Q: What chemical problem does this site pose for an antibody?

A: The target, a thiamine pyrophosphate enzyme TPP-binding domain-containing protein from a Gammaproteobacteria bacterium, presents strands and loops where acidic side chains mingle with arginines and nonpolar patches. A binder has to accommodate both signs of charge at close range. All structures and binding changes here are computed, and none is measured.

Q: These are the sequences, numbered sequentially along each chain rather than by an antibody scheme.

Target: MAAALQGAPEYVVCVDNKGYSASLELHKIYRSVPDVDAARDGDLRVVDESGEDYLFPSRMFEAINVPKRVHSAFQRAASL

Starting antibody Fv, the first baseline: VH: QVQLVQSGSEVKKPGASVTVSCKASGYTFTIYFIHWVRQAPGQGLEWIGWILPYFGDTNYGQKFEDRVSMTRETSISTAYMELRSLRSDDTAVYYCLTRISLRGSLSDYWGQGTLVTVSS VL: DIQMTQSPSTLSASVGDRVTITCRASQTVDNGLAWYQQKPGKAPNILIYKASNLANGVPARFSGGGSGTEFTLTISGLQPDDFATYYCQQSYSGLYTFGQGTKVEIK

Here is the predicted structure of the unmutated complex.
Amino acid sequence: MAAALQGAPEYVVCVDNKGYSASLELHKIYRSVPDVDAARDGDLRVVDESGEDYLFPSRMFEAINVPKRVHSAFQRAASL
Amino acid sequence: QVQLVQSGSEVKKPGASVTVSCKASGYTFTIYFIHWVRQAPGQGLEWIGWILPYFGDTNYGQKFEDRVSMTRETSISTAYMELRSLRSDDTAVYYCLTRISLRGSLSDYWGQGTLVTVSS
Amino acid sequence: DIQMTQSPSTLSASVGDRVTITCRASQTVDNGLAWYQQKPGKAPNILIYKASNLANGVPARFSGGGSGTEFTLTISGLQPDDFATYYCQQSYSGLYTFGQGTKVEIK
């Protein structure tokens, strides 16, 4: 099963939230928006607990592939 | 630099639909949310919803869920908001906006607004 | 939806004054709160995000505080350019609500 993203993660799990505990919960799955300029600088653009996108150090996350059902649970209009 | 340009004002009858467009330039359209906000004459701001152009997913305020559709065309960096079953209390200026966040900074950018008038 | 209540609705002040606007949420929004300024006939612009961070280009006389359900916007040394309407906006789990606004008028 190939990832749906063009070489960039769509979903990440938070593995380090030191200094960001109001924005990110440890071991929780978040959506990532591919941002090539941010990646060049060692950052990921992540939709945090507020539902807004911000840049975070990429070392705080691990990329994951999610089953279709999990993907659909994160989406509204695009799901069956 | 960053600019959001909206379609022109509209006059509609109750029961009709309206679509407002928002053409973006000067930044990477796909990676930032586009929000839609309206303001009735003499009233405060009201959030309608957002679209994330990269994925096309949306979220709407409860008041609008049954009547609004937000879409985009990434090839022309344009977002759209359709409001259906218009009523006179939908008369408002409709804005699109985006927030561009970088490490340690954030700026917002708003369209010029689109007046939609709903009258008999 | 989370309800946001601002106080006061209208505030009369003079240039040089220190003014404080309060925004109260019906349930916790953690630090997911923004403040916007709007002048008549113009679109709003953001002042504060994540409760206390100044947006780009916003003068240091603006400051935000609070968390959870109670938030403040403070203007220290009010300037002529600051006579406007101010809105708080919450963001929690991808949903957004504006407060009803606070108009700051010249005394």
């Amino acid at each position: 099963m190939a990832a749906a993203l063009q070489g960039a993660p769509e979903y990440v799990v938070c593995v380090d939230n030191k200094g960001y505990s109001a924005s990110l919960e440890l071991h929780k799955i978040y959506r990532s928006v591919p941002d090539v300029d941010a990646a060049r600088d060692g950052d990921l653009r992540v939709v945090d607990e507020s539902g807004e996108d911000y840049l975070f150090p990429s070392r705080m996350f691990e990329a994951i592939n999610v089953p279709k059902r999990v993907h659909s649970a994160f989406q509204r209009a695009a799901s069956l | 630099q960053v600019q959001l340009v909206q379609s022109g004002s509209e006059v509609k009858k109750p029961g009709a639909s309206v679509t407002v467009s928002c053409k973006a330039s000067g930044y990477t359209f796909t990676i930032y949310f586009i929000h839609w906000v309206r303001q009735a004459p003499g009233q405060g701001l009201e959030w309608i919803g957002w679209i994330l152009p990269y994925f096309g997913d949306t979220n709407y305020g409860q008041k609008f869920e049954d009547r609004v559709s937000m879409t985009r065309e990434t090839s022309i960096s344009t977002a759209y908001m359709e409001l259906r079953s218009l009523r006179s209390d939908d008369t408002a200026v409709y804005y699109c906006l985006t927030r561009i966040s970088l490490r340690g900074s954030l700026s917002d950018y708003w369209g010029q607004g689109t007046l939609v008038t709903v009258s008999s | 939806d989370i309800q946001m209540t601002q106080s006061p609705s209208t505030l009369s002040a003079s240039v040089g004054d220190r003014v404080t606007i309060t925004c109260r949420a019906s349930q916790t929004v953690d630090n997911g709160l923004a403040w916007y300024q709007q002048k008549p006939g113009k679109a709003p612009n953001i002042l504060i995000y994540k409760a206390s961070n100044l947006a780009n280009g916003v003068p240091a006389r603006f400051s935000g505080g609070g968390s959870g359900t109670e938030f403040t916007l403070t203007i220290s040394g009010l300037q002529p350019d600051d006579f406007a309407t101010y809105y708080c906006q919450q963001s929690y789990s991808g949903l957004y609500t504006f407060g009803q606004g606070t108009k700051v008028e010249i005394k």

What is your best estimate of how heavy-chain L102I affects binding?

A: It weakens it, by this estimate. The CDR-H3 leucine only grazes target R45 and L55, and isoleucine grazes just L55. So small a change in contacts does not explain the result well.

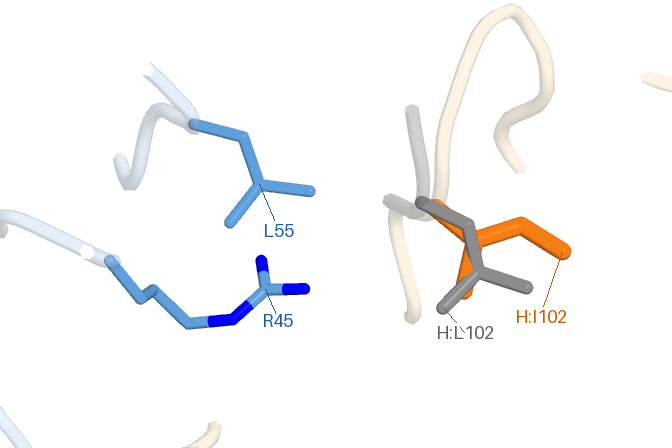
Heavy-chain L102I near target R45 and L55, with the old side chain gray, the new one orange and target residues blue. The close-ups each come from a single predicted structure, whose polar contacts are dashed; some don't hold up in repeat predictions, and the text doesn't count them.

Q: Would light-chain S91Y make a stronger or a weaker candidate?

A: Weaker, the prediction suggests. The CDR-L3 serine hydrogen-bonds to target E52. Tyrosine lies against target S50 and E52 and bonds to target Y54 instead, while light-chain S93 and G94 lose their backbone bonds to target S50. The ring may nudge the loop out of place.

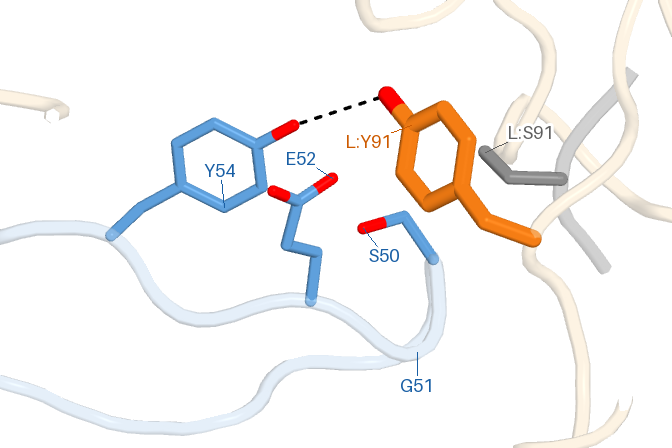
Light-chain S91Y with target S50, G51, E52 and Y54.

Q: Suppose I introduce heavy-chain Y54I+S101I with light-chain S93A. What happens?

A: Predicted binding falls sharply, and no reliable pose emerges. In the baseline, heavy-chain Y54 covers target V33 and P34, heavy-chain S101 hydrogen-bonds to target R45 and D53, and light-chain S93 pairs with the backbone of target S50. Isoleucine cannot supply a hydroxyl for those polar partners, but no single replacement can be blamed.

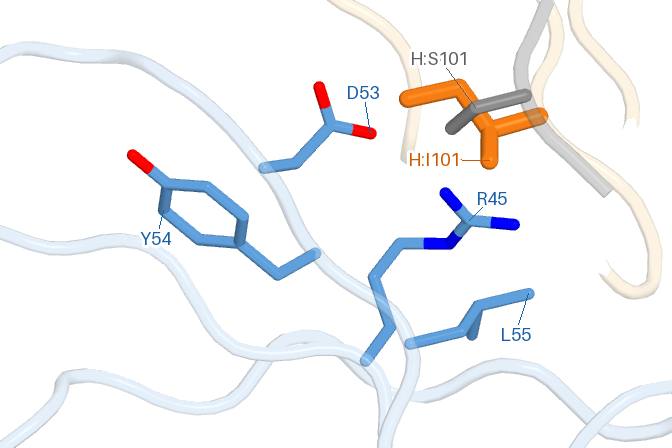
Heavy-chain S101I with target R45, D53, Y54 and L55.

Q: Does heavy-chain L102P with light-chain S93Y+Y96K strengthen, weaken or preserve binding?

A: It roughly preserves it, as modelled, so the baseline stays. Proline touches the target as lightly as leucine does. Light-chain Y93 gives up the backbone bond to target S50, while K96 trades ring packing on target E52 for a salt bridge and a bond to the backbone of target G51. Gains and losses may cancel.

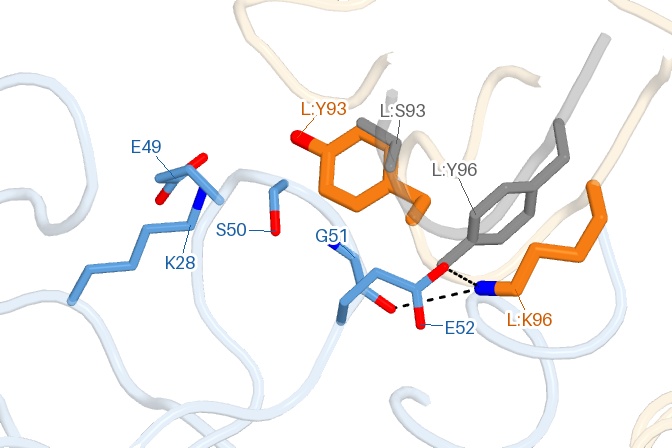
Light-chain S93Y+Y96K with target K28, E49, S50, G51 and E52.

Q: Is heavy-chain Y32N+Y54L with light-chain K50M a stronger or weaker candidate?

A: Far weaker by prediction, with no dependable pose. Heavy-chain Y32 normally packs against and bonds to target R45, and heavy-chain Y54 covers target V33 and P34. Light-chain K50 bonds to target S23 and forms a salt bridge with target D48, which methionine cannot do. Any of these losses could matter.

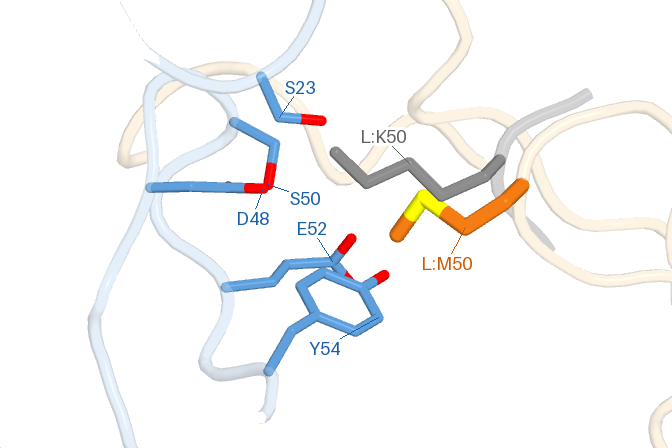
Light-chain K50M, laid onto the baseline pose, with target S23, D48, S50, E52 and Y54.

Q: What happens if I introduce heavy-chain I31T+D57Q?

A: Predicted binding increases, and this becomes the baseline. In CDR-H1, isoleucine rests on target V33 and D35, whereas threonine rests on target D35 and R45, charged neighbors that may suit its hydroxyl. In CDR-H2, glutamine swaps the salt bridge with target R31 for a hydrogen bond and touches target A78. This variant alone cannot apportion the credit.

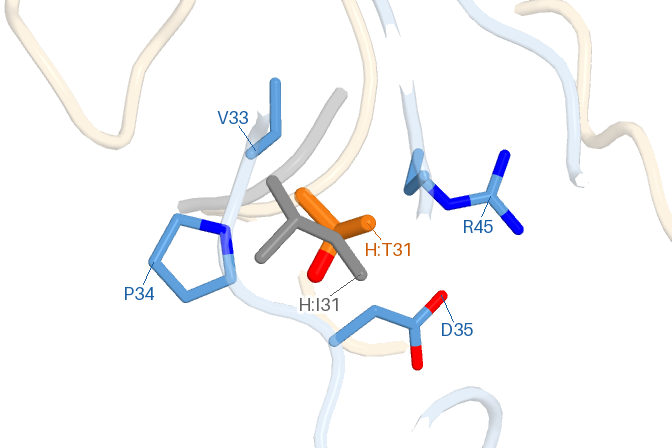
Heavy-chain I31T with target V33, P34, D35 and R45.

Q: What is your estimate for heavy-chain Y32M+L102F?

A: Binding weakens greatly, by this estimate, and the pose is uncertain. Methionine lacks the ring and hydroxyl that tyrosine offers target R45, while phenylalanine adds bulk where leucine just brushes target R45 and L55. Either could be responsible.

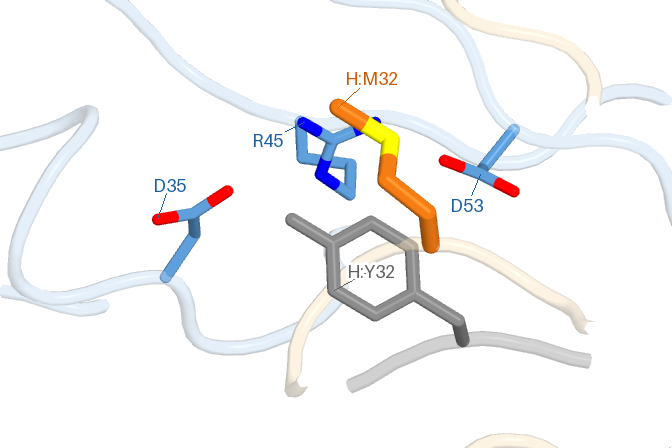
Heavy-chain Y32M with target D35, R45 and D53.

Q: Would heavy-chain R103N with light-chain N31R be stronger or weaker?

A: Much weaker, it seems from the model, which finds no convincing pose. Asparagine cannot keep the salt bridge from heavy-chain R103 to target D43. Light-chain N31 only skims target A22 and S23, and arginine may fit poorly there. The effects cannot be separated.

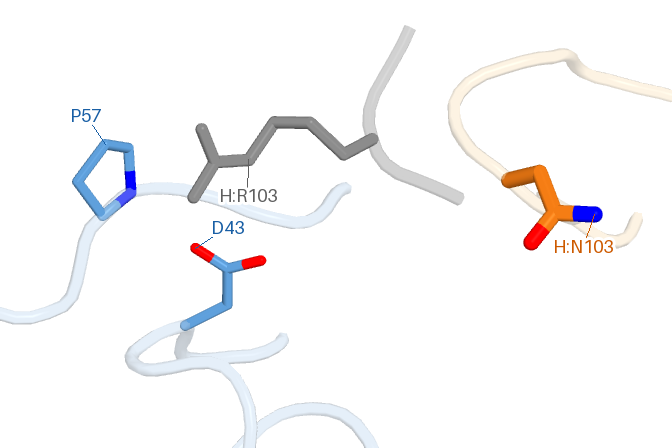
Heavy-chain R103N, laid onto the baseline pose, with target D43 and P57.

Q: If I introduce heavy-chain Q57D, what happens to binding?

A: It is predicted to increase, giving a new baseline. The hydrogen bond to target R31 becomes a salt bridge again, probably outweighing some lost CDR-L3 bonds and the approach of light-chain D30 to the like-charged target E49. Only heavy-chain I31T now differs from the start, so threonine earns the credit for the earlier gain.

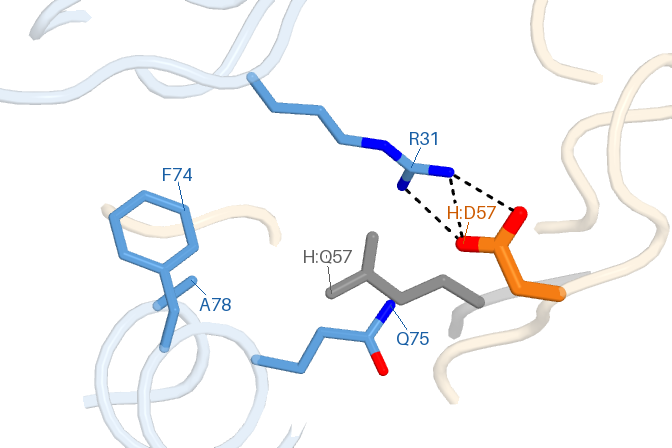
Heavy-chain Q57D with target R31, F74, Q75 and A78.

Q: How do you estimate heavy-chain F55N with light-chain G32D+S91A affects binding?

A: It weakens it severely in the prediction, leaving no trustworthy pose. The variant removes a ring lying on target E10 and P34, and a serine that bonds to the backbone of target S50. It also puts a carboxylate near the target's acidic loop. Each is a plausible liability.

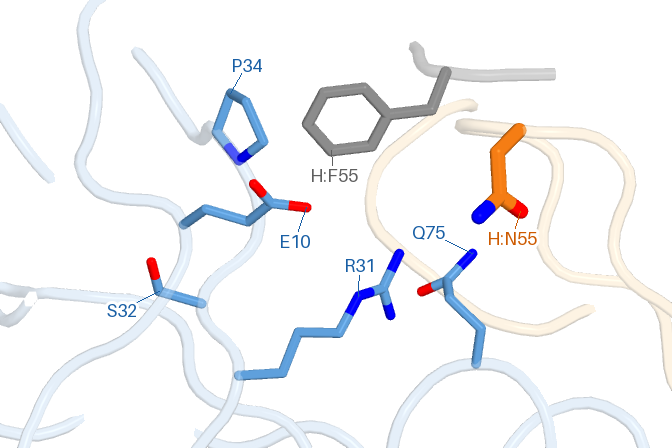
Heavy-chain F55N with target E10, R31, S32, P34 and Q75.

Q: Would heavy-chain D57S be a stronger or a weaker candidate?

A: Weaker, as computed. The salt bridge with target R31 disappears, and serine finds no lasting partner. Aspartate outperforms both glutamine and serine here, which suggests that the negative charge matters.

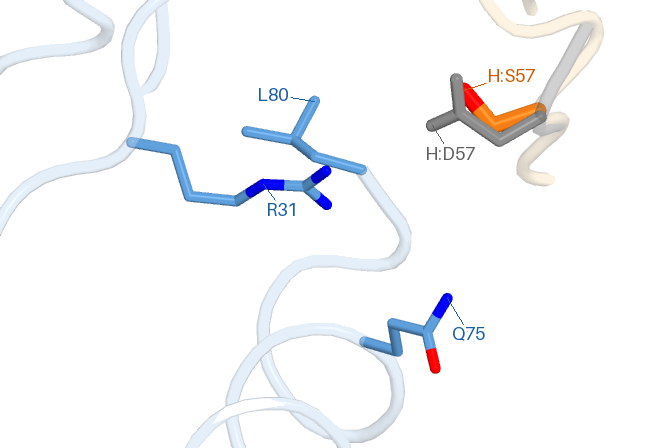
Heavy-chain D57S with target R31, Q75 and L80.

Q: Suppose I introduce heavy-chain G104S with light-chain D30S+G94S?

A: Predicted binding rises, and all three enter the baseline. Light-chain S30 removes the negative charge beside target E49, and light-chain S94 settles against target A78, which glycine only brushes. Heavy-chain position 104 makes no steady contact either way, but neighboring L102 and R103 now pack on target L55. Less repulsion and closer packing may both help, though neither is isolated.

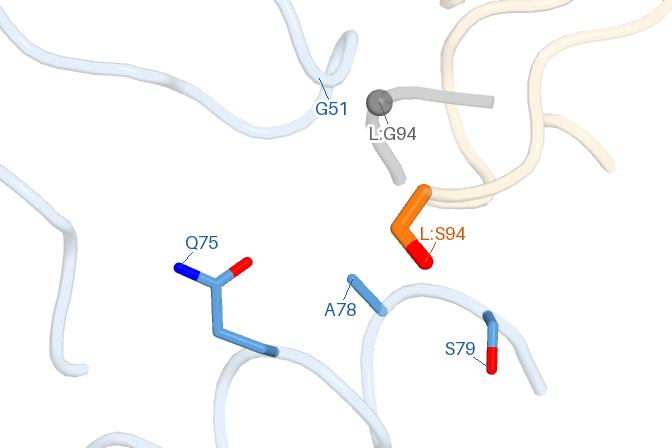
Light-chain G94S with target G51, Q75, A78 and S79.

Q: Does light-chain Y49F strengthen, weaken or preserve binding?

A: It about preserves it, by this estimate, and the baseline keeps tyrosine. Either ring at this framework position packs on target Y54, so the hydroxyl appears dispensable.

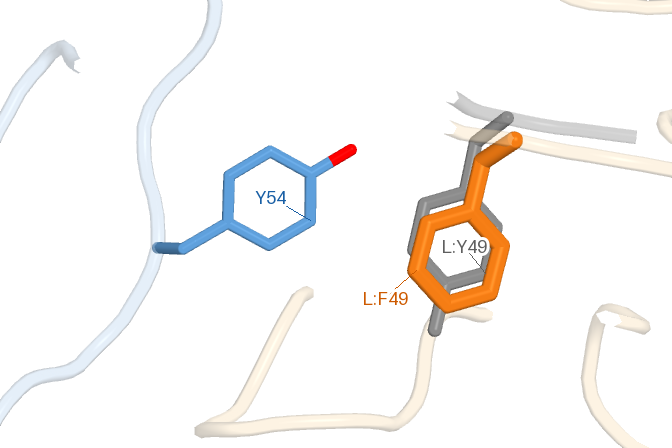
Light-chain Y49F with target Y54.

Q: Is heavy-chain R103G with light-chain S94G stronger or weaker?

A: Far weaker, the prediction indicates. Heavy-chain position 103 loses its salt bridge with target D43 and its packing on target L55 and P57. Light-chain G94 exchanges packing on target A78 for a backbone bond to target E49. Earlier baselines tolerate that glycine, so the arginine is the likelier cause, though it is not tested alone.

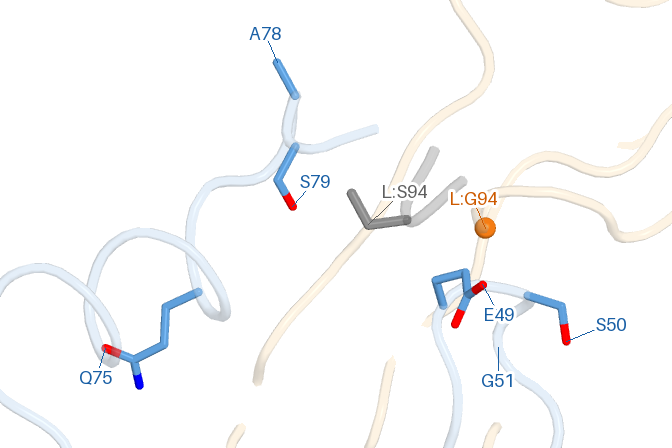
Light-chain S94G with target E49, S50, G51, Q75, A78 and S79.

Q: What happens to binding with heavy-chain T31E?

A: It is expected to drop steeply. Threonine sits against target D35 and R45, but glutamate merely grazes target V33 and P34, and the pose shifts. Repulsion from target D35 is a reasonable inference, despite the arginine nearby.

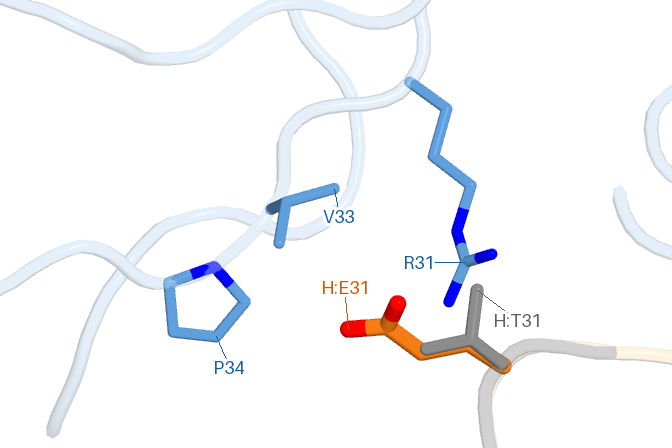
Heavy-chain T31E, with the old binder laid onto the new pose, near target R31, V33 and P34.

Q: What is your estimate for heavy-chain F33Q with light-chain Y49F+L95Q?

A: Binding weakens, by this estimate. Heavy-chain F33 lies across target V33, V47 and D53, whereas glutamine holds no steady contact. Light-chain Q95 gains packing and a hydrogen bond at target L80, and light-chain F49 stays on target Y54. Since Y49F alone is about neutral, suspicion falls on the others, especially the lost ring.

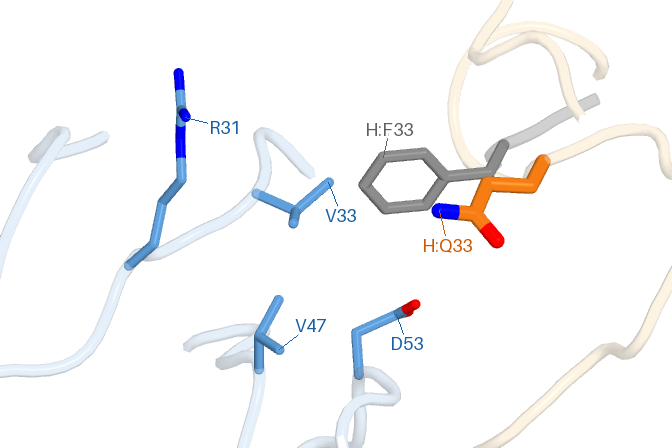
Heavy-chain F33Q with target R31, V33, V47 and D53.

Q: Would heavy-chain Y54F with light-chain S91Q+Y92L be stronger or weaker?

A: Weaker, according to the model. Heavy-chain F54 keeps the packing on target P34. Light-chain Q91 still touches target E52, but both CDR-L3 positions lose their bonds to the backbone of target S50. That points toward the light-chain pair without proving it.

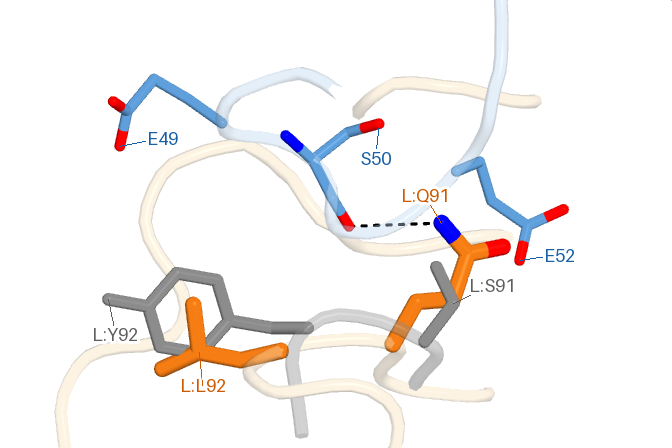
Light-chain S91Q+Y92L with target E49, S50 and E52.

Q: Which design comes out best overall?

A: The one carrying heavy-chain I31T+G104S and light-chain D30S+G94S, with heavy-chain D57 restored. It is predicted to bind far better than the start, with a confidently modelled interface.

Its sequence: VH: QVQLVQSGSEVKKPGASVTVSCKASGYTFTTYFIHWVRQAPGQGLEWIGWILPYFGDTNYGQKFEDRVSMTRETSISTAYMELRSLRSDDTAVYYCLTRISLRSSLSDYWGQGTLVTVSS VL: DIQMTQSPSTLSASVGDRVTITCRASQTVSNGLAWYQQKPGKAPNILIYKASNLANGVPARFSGGGSGTEFTLTISGLQPDDFATYYCQQSYSSLYTFGQGTKVEIK

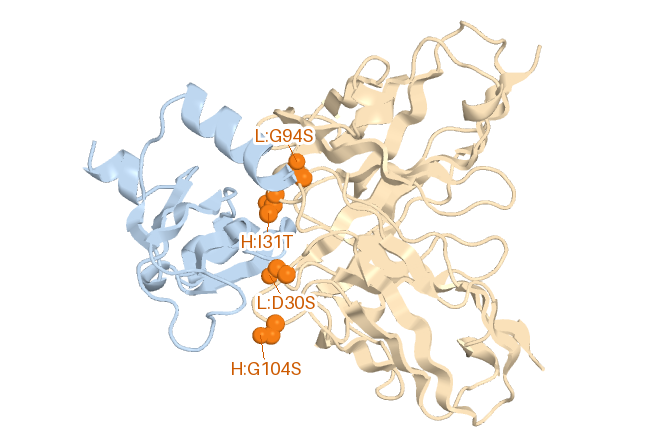
The final complex, with the target pale blue, the binder pale orange and side chains that differ from the start as orange spheres.

Q: What does this target want from a binder?

A: The predictions favor matched charges: heavy-chain D57 against target R31, heavy-chain R99 and R103 against target E52 and D43, and light-chain K50 against target D48. Of these, only D57 is tested alone.

They also favor rings at heavy-chain 32, 33, 54 and 55, covering target R45, V33, V47 and P34, and at light-chain 49 against target Y54, although the heavy-chain evidence comes from combined replacements. Small hydroxyl-bearing side chains suit heavy-chain 31 and 101 and light-chain 91, with CDR-L3 bonding to the backbone of target S50.

The predictions argue against glutamate at heavy-chain 31, isoleucine at heavy-chain 102, a neutral residue at heavy-chain 57, bulk at light-chain 91 and, more tentatively, a negative charge beside target E49.